# A nanobody interface with TATA-box-binding protein

The target is TATA-box-binding protein from Hadesarchaea archaeon, possibly a single domain of it.

Target sequence: MVVSVTYEGTKFNLEKLATIDGTRYDSENFPGVVYKSELPRAAFLIFSSGKMNCVGVKSIEDAKLAIKRLTRKLRPAW

Starting nanobody, numbered sequentially along the chain: QVQLVESGGGLVQAGGSLKVSCAASGRTSSIYFMAWFRQAPGKEREFVSGIDRDGDTHYADSVKGRFTISRDNTKNTVSLQMDSLKPEDTAVYYCAAYYFRSSGGELSTRPSYWGQGTQVTVSS

Computed backbone of the complex, before any changes:
């Protein structure tokens, strides 16, 4: 299942996001930051446009929880 | 297993247009992002354009405004319309797909599958 969120008026600084533990960023190979959530299990694709794609979740409720946890983790580099 | 097959390459005059296409087959359900890369002789392969399953597009600065990526979700086909072509666009163009899974090992930022490439040659 895929759940997408776009934060209106927000652009992510991907270099800054890449300083956060658990992120991977290689702009020559993928235009976004990738992050793996373990609880709930999900993968995130995070783009400078302010869009996040939450992939591989089992339910909408898991997606909401995973997004909430990721948003908190990313806030220092928001 | 995913197979990617490019088509539509060729020879074109500077200022001209060309469309390349990529058909994906096999186990495509976990492919969320598809992209075009290109490699000119003596250079490293470079990202050109990509598109996610929602249709959101991404472009390298060198091609913005000239290239348009599109996706047919019903056919798992991604196309790149290349307008206002320049000799420096000459390269082998590769279709690439990113496999994302939430379990098991680490996520990769590199494509999981590559096509064999299609030659685009722009003469001055």
């Amino acid at each position: 299942m895929v759940v997408s969120v776009t934060y209106e008026g927000t652009k992510f600084n991907l270099e800054k996001l890449a300083t956060i533990d658990g992120t991977r960023y290689d702009s020559e190979n993928f235009p976004g930051v990738v992050y793996k959530s373990e609880l709930p299990r999900a993968a995130f694709l995070i783009f400078s446009s302010g869009k996040m794609n939450c992939v591989g979740v089992k339910s909408i409720e898991d997606a909401k929880l995973a997004i909430k946890r990721l948003t908190r983790k990313l806030r220092p580099a928001w | 297993q995913v197979q990617l097959v490019e088509s539509g390459g060729g020879l074109v005059q500077a200022g001209g247009s060309l469309k390349v296409s990529c058909a994906a087959s096999g186990r495509t359900s976990s492919i969320y992002f598809m992209a075009w890369f290109r490699q000119a002789p003596g250079k490293e392969r470079e990202f050109v354009s990509g598109i996610d399953r929602d249709g959101d597009t991404h472009y390298a600065d060198s091609v913005k405004g000239r290239f348009t990526i599109s996706r047919d979700n019903t056919k798992n086909t991604v196309s790149l319309q290349m307008d206002s072509l320049k000799p420096e666009d000459t390269a082998v163009y590769y279709c690439a797909a990113y496999y994302f899974r939430s379990s098991g090992g680490e996520l990769s930022t590199r494509p999981s599958y590559w096509g064999q490439g299609t030659q685009v040659t722009v003469s001055s």

Every structure and effect described here is computed by a model that predicts and rates the interface, and none is measured.

## The CDR3 loop and the Phe30 patch

What happens when the binder's CDR3 takes two substitutions, glycine 104 to leucine and threonine 109 to glycine? Predicted affinity falls sharply, and the starting design remains the parent. The backbone of Gly104 hydrogen-bonds to the target's Lys36, whereas leucine makes no steady contact. Thr109 rests against target Arg24 and Val34, while glycine only grazes the surface. The binder's Phe100 also slips from target Phe30 and Leu45 toward Val55, suggesting that moving a glycine reshapes the loop.

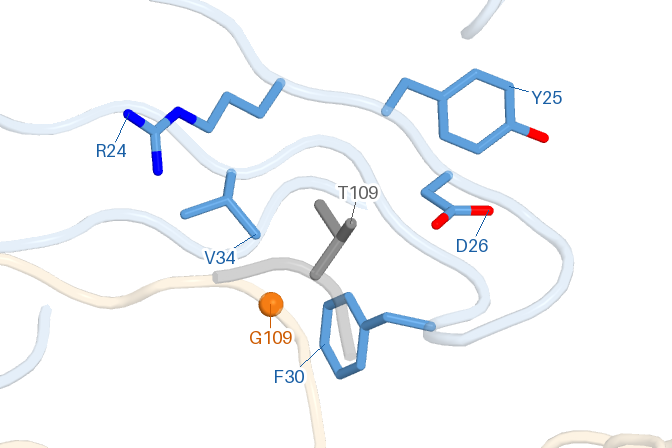
Threonine 109 to glycine near target Arg24 and Val34, with the old side chain gray, the new one orange and target residues blue. The close-ups each come from a single predicted structure, whose polar contacts are dashed; the text goes by what most predictions agree on, which may be fewer bonds.

How does CDR3 respond to leucine 107 to tyrosine with proline 111 to isoleucine? This variant is much less likely to bind, by the model, and is dropped. In the parent, Leu107 lies against target Tyr35, Lys36 and Ala43, and Pro111 just brushes target Asn29. The variant cannot be placed with confidence, so its contacts are unknown. Tyrosine may be too long for the site, or the loop may need proline's rigidity.

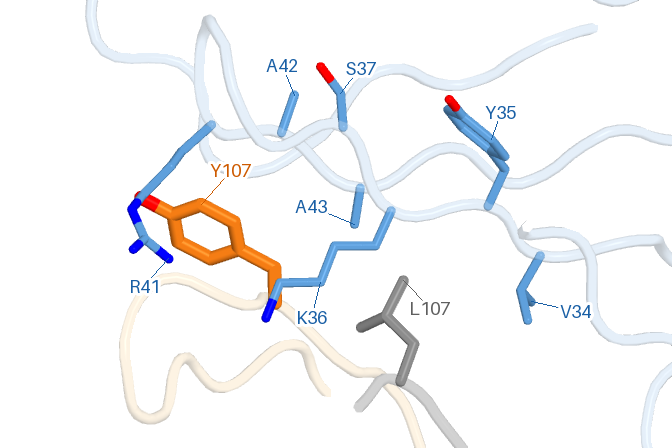
Leucine 107 to tyrosine near target Tyr35, Lys36 and Ala43, with the variant laid onto the parent's pose.

What about phenylalanine 33 to leucine in CDR1, together with leucine 107 to aspartate? The pair is predicted to weaken binding greatly, so the parent stays. The binder's Phe33 meets a nonpolar patch formed by target Phe30, Pro31 and Phe47. No reliable pose emerges, but leucine would offer those rings less surface, and aspartate would put a charge where a hydrocarbon side chain sat.

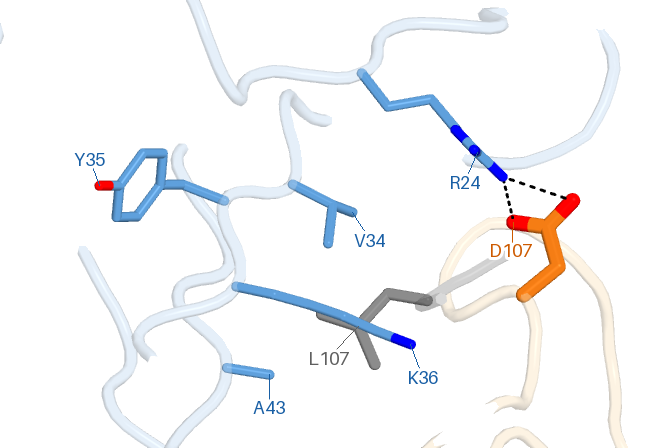
Leucine 107 to aspartate near target Val34, Tyr35, Lys36 and Ala43.

## CDR1 and the surrounding contacts

Where do tyrosine 32 to glutamine in CDR1 and aspartate 56 to arginine in CDR2 lead? Predicted affinity is about the same, and the parent is retained. Tyr32 covers target Val2, Leu45, Asn53 and Val55 and hydrogen-bonds to Asn53; glutamine keeps only Val55. Arginine replaces a salt bridge to target Lys51 with a nearby like charge, but gains a hydrogen bond to target Thr6. That bond may offset the losses, or the lost contacts may matter little.

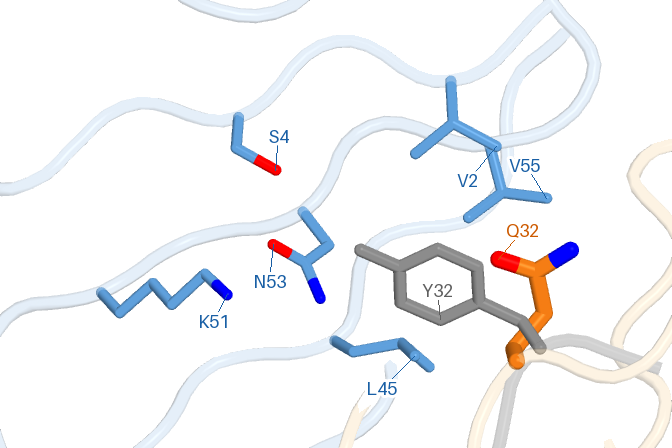
Tyrosine 32 to glutamine near target Val2, Leu45, Asn53 and Val55.

What follows from phenylalanine 33 to tyrosine, alongside arginine 110 to lysine in CDR3? Predicted affinity increases, and this variant becomes the parent. Tyr33 meets the same target Phe30, Pro31 and Phe47 as before, and Lys110, like arginine, leans on target Asn29. The ring and the positive charge are both preserved. These unchanged contacts do not explain the gain, and neither substitution can be credited alone.

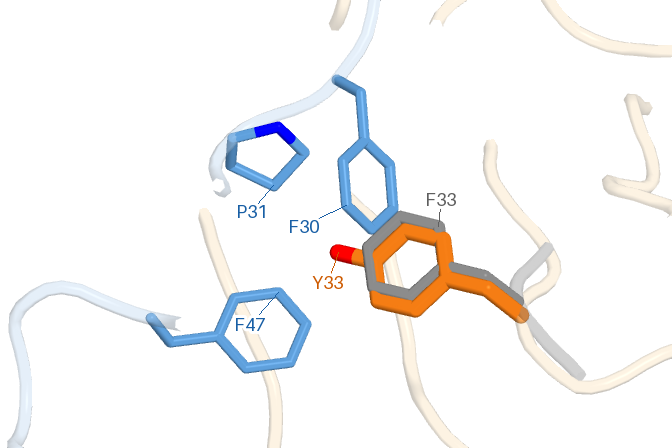
Phenylalanine 33 to tyrosine beside target Phe30, Pro31 and Phe47.

How does the new parent take phenylalanine 100 to lysine and leucine 107 to serine, both in CDR3? Together they are predicted to weaken binding, and are not kept. Phe100 sits against target Phe30, Val34 and Leu45, whereas lysine reaches only Val55. Serine barely meets the surface, giving up leucine's packing along target Val34 to Lys36. Both changes remove nonpolar contact, a plausible cause of the decline.

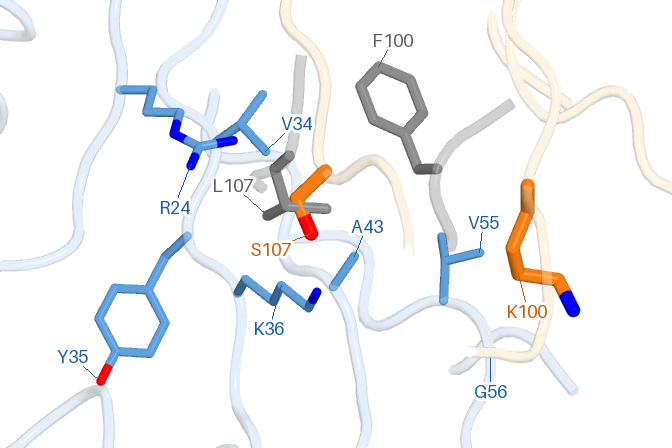
Leucine 107 to serine and phenylalanine 100 to lysine near target Val34, Lys36 and Val55.

What is the effect of tyrosine 32 to phenylalanine with aspartate 54 to tyrosine in CDR2? Predicted affinity is lower, leaving the parent in place. In this parent Tyr32 contacts target Val2 and Val55, and phenylalanine does likewise. Asp54 hydrogen-bonds to target Ser4 and forms a salt bridge with Lys51. Tyrosine instead lies on Val2 and Ser4 and bonds to the Val2 backbone. The lost charge pair is a reasonable suspect, though it is not tested alone.

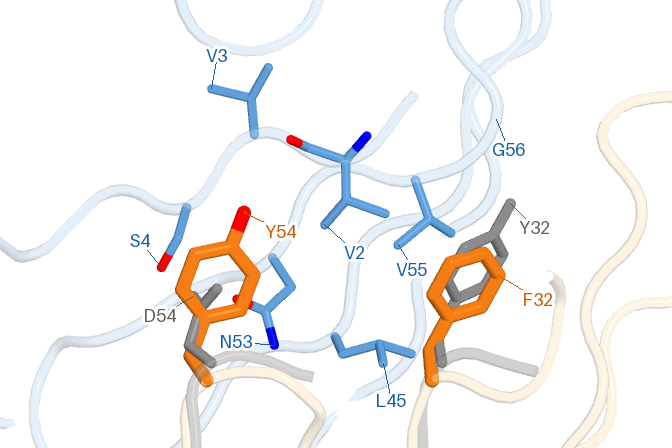
Aspartate 54 to tyrosine and tyrosine 32 to phenylalanine near target Val2, Ser4 and Val55.

And if tyrosine 32 to phenylalanine comes with tyrosine 98 to leucine in CDR3? Predicted affinity decreases steeply, and the variant is set aside. Tyr98 rests on target Phe30 and hydrogen-bonds to the backbone of Asn29. Leucine has neither ring nor hydroxyl, and the model finds no convincing complex. Phe32 kept its contacts in the previous variant, so suspicion leans toward position 98.

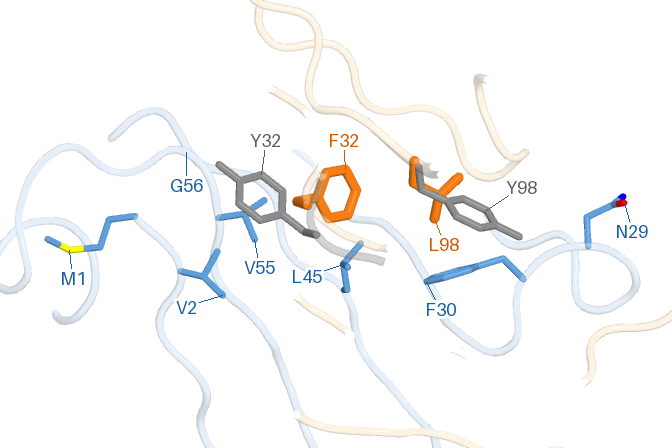
Tyrosine 32 to phenylalanine and tyrosine 98 to leucine near target Val2, Asn29, Phe30 and Val55.

What do tyrosine 32 to threonine and tyrosine 33 to tryptophan do within CDR1? By the model, the variant is less likely to bind, so the parent stands. Threonine loses target Val2 and only skims Leu45 and Val55. Tryptophan still meets target Phe30, Pro31 and Phe47, but the binder's Asp52 loses a hydrogen bond to target Asn53, and Asp54 stops packing against Lys51. The larger ring may nudge CDR2 out of place.

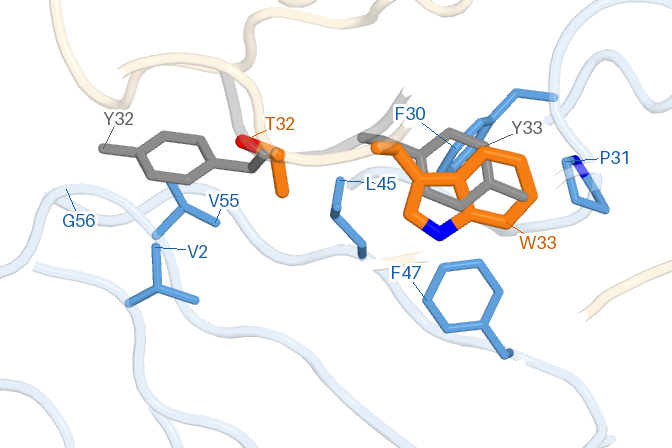
Tyrosine 33 to tryptophan and tyrosine 32 to threonine near target Phe30, Pro31, Phe47 and Val55.

## CDR2 and CDR3

What comes of aspartate 52 to tryptophan in CDR2 and leucine 107 to tryptophan in CDR3? Predicted affinity is far lower, and neither is carried forward. Asp52 pairs with target Lys51 and hydrogen-bonds to Asn53, while Leu107 lies along target Val34 to Lys36. The variant has no dependable pose. Either bulky ring could crowd its site, and one also removes a complementary charge.

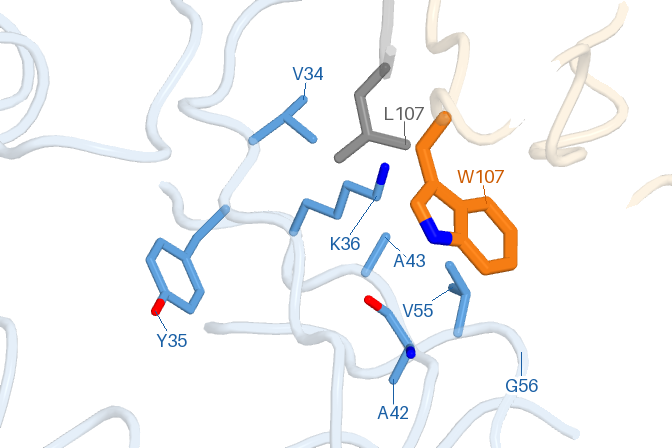
Leucine 107 to tryptophan near target Val34, Tyr35, Lys36 and Ala43.

How does CDR3 fare with tyrosine 98 to valine and phenylalanine 100 to tyrosine? A large decrease in affinity is predicted, and the parent is unchanged. Both original rings touch target Phe30, and the variant's placement is too uncertain to read. Valine cannot supply Tyr98's hydrogen bond, and Tyr100 might push a hydroxyl against nonpolar target Val34 and Leu45.

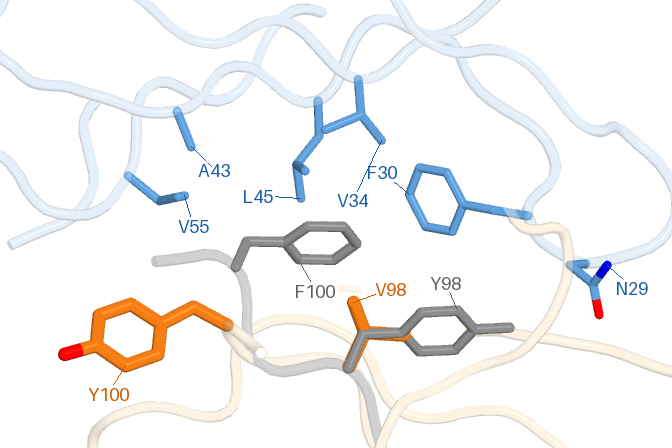
Phenylalanine 100 to tyrosine and tyrosine 98 to valine near target Phe30, Val34 and Leu45, with the variant laid onto the parent's pose.

What results from arginine 53 to threonine in CDR2 and glutamate 106 to serine in CDR3? The pair is predicted to strengthen binding, and the variant takes over as parent. Binder position 53 hardly reaches target Val2 before or after. Glu106 forms a salt bridge with target Arg24, whereas serine makes no steady contact. The contacts do not account for the gain, but they suggest that this salt bridge is dispensable.

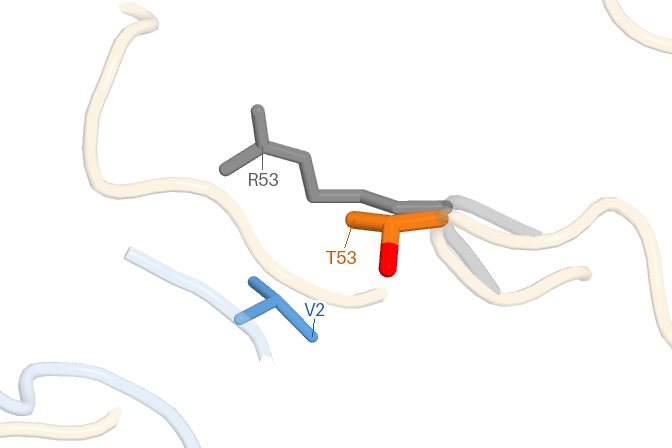
Arginine 53 to threonine near target Val2.

What does tyrosine 99 to glutamine do on its own in CDR3? Predicted affinity is higher, making this the new parent. Neither residue contacts the target steadily, but the loop around it shifts. The binder's Ser102 leaves target Arg41 and Ala42 and hydrogen-bonds to Lys36, which Gly104 releases. Ser106 gains a hydrogen bond to target Arg24, and Leu107 adds contact with Ala43. The benefit belongs to this substitution and is probably indirect, through the way CDR3 settles.

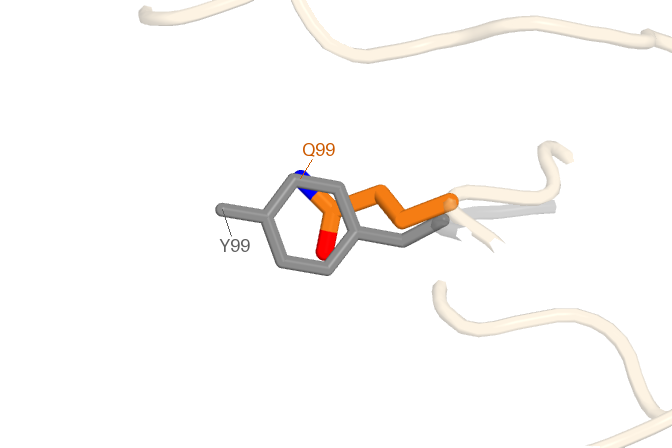
Tyrosine 99 to glutamine, with no target residue close enough to be drawn.

What about threonine 53 to phenylalanine in CDR2 with glycine 105 to aspartate in CDR3? This combination is predicted to weaken binding severely and is discarded. Phenylalanine reaches target Val2, Ser4 and Asn53, far more than threonine does, but neighboring Asp54 loses its hydrogen bond to Ser4 and its packing on Lys51. Asp105, like glycine, only brushes target Lys36, and Ser102 loses its bond to that lysine. The added side chains seem to displace useful contacts.

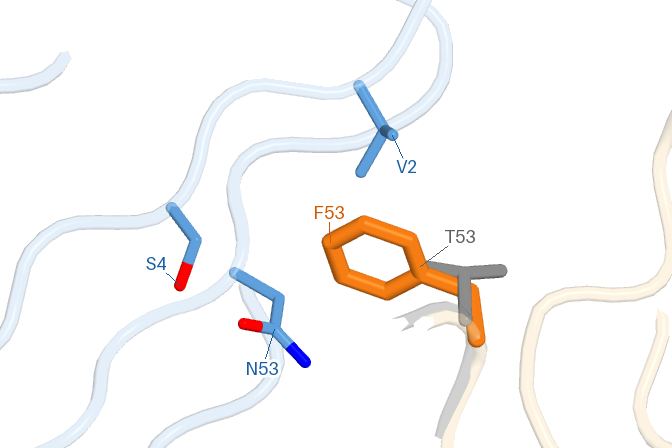
Threonine 53 to phenylalanine near target Val2, Ser4 and Asn53.

How do aspartate 52 to asparagine and tyrosine 98 to phenylalanine compare with the parent? The model makes this variant much less likely to bind, and the parent is kept. Both substitutions nearly preserve shape, yet no trustworthy pose is found. Asparagine lacks the charge that pairs with target Lys51, and phenylalanine lacks the hydroxyl to bond with the target's Asn29 backbone. One or both polar interactions probably matter.

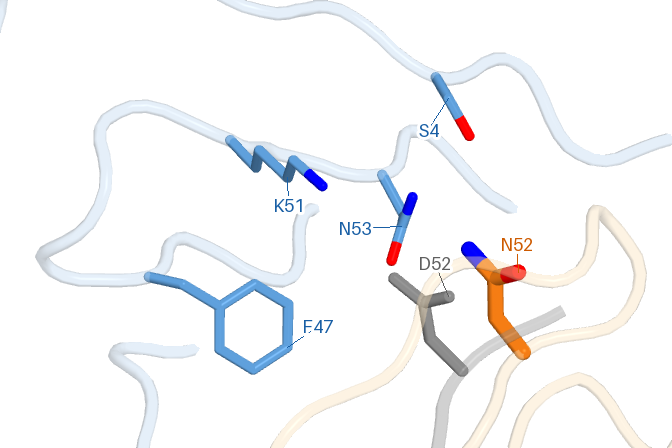
Aspartate 52 to asparagine near target Lys51 and Asn53.

What happens with tyrosine 32 to serine in CDR1 and serine 102 to alanine in CDR3? Predicted affinity decreases, so neither is adopted. Ser32 gives up packing on target Val2 and Val55. Alanine cannot make serine's hydrogen bond to target Lys36 and lies against Arg41, Ala42 and Gly56 instead. The binder's Gly104 and Gly105 backbones take up Lys36, while Ser106 loses target Arg24 and Leu107 loses Ala43. CDR3 appears to revert toward its earlier arrangement, which may contribute.

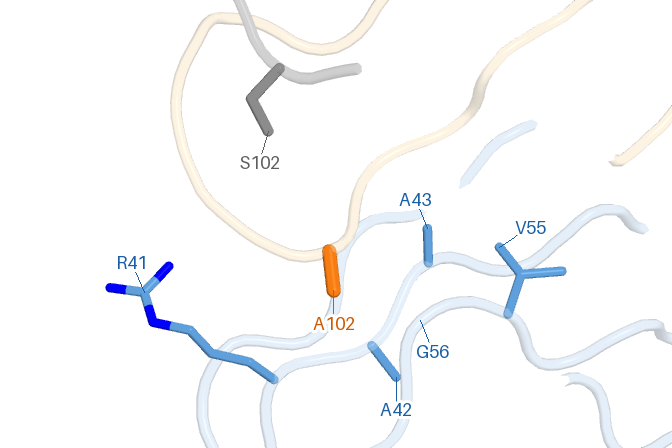
Serine 102 to alanine near target Arg41, Ala42 and Gly56, with the parent laid onto the variant's pose.

## The whole interface

The best design carries phenylalanine 33 to tyrosine, arginine 53 to threonine, tyrosine 99 to glutamine, glutamate 106 to serine and arginine 110 to lysine. Its predicted affinity is far higher than that of the starting design, and its interface is modelled with confidence.

Final sequence: QVQLVESGGGLVQAGGSLKVSCAASGRTSSIYYMAWFRQAPGKEREFVSGIDTDGDTHYADSVKGRFTISRDNTKNTVSLQMDSLKPEDTAVYYCAAYQFRSSGGSLSTKPSYWGQGTQVTVSS

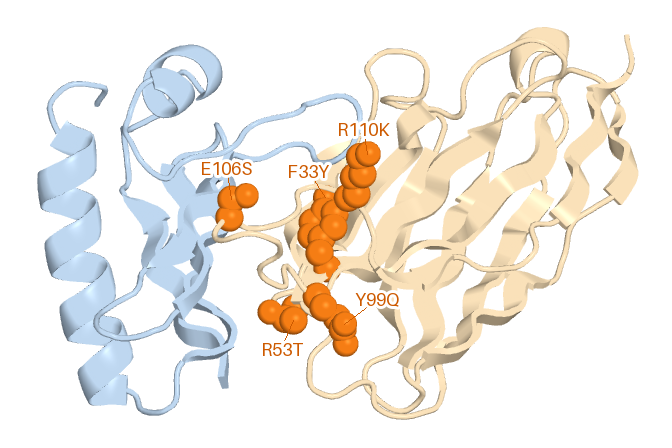
The final complex, with the target pale blue, the binder pale orange and side chains that differ from the start as orange spheres.

What does this target want from a binder? The predictions favor aromatic rings around its Phe30, supplied by binder Tyr33, Tyr98 and Phe100, with Tyr98 also bonding to the target's Asn29 backbone. They favor a medium-sized nonpolar side chain, Leu107, along target Val34 to Lys36, and aspartates at binder positions 52 and 54 facing target Lys51. Glutamine at 99 is preferred to tyrosine, with serines at 102 and 106 bonding to target Lys36 and Arg24. Binder positions 32 and 56 appear more forgiving, at least of glutamine and arginine together.

The predictions argue against replacing Tyr98 or Leu107, putting bulky rings at binder positions 52 to 54, or adding side chains at glycines 104 and 105. Each of these warnings comes from paired substitutions, so the blame on any single position remains an inference.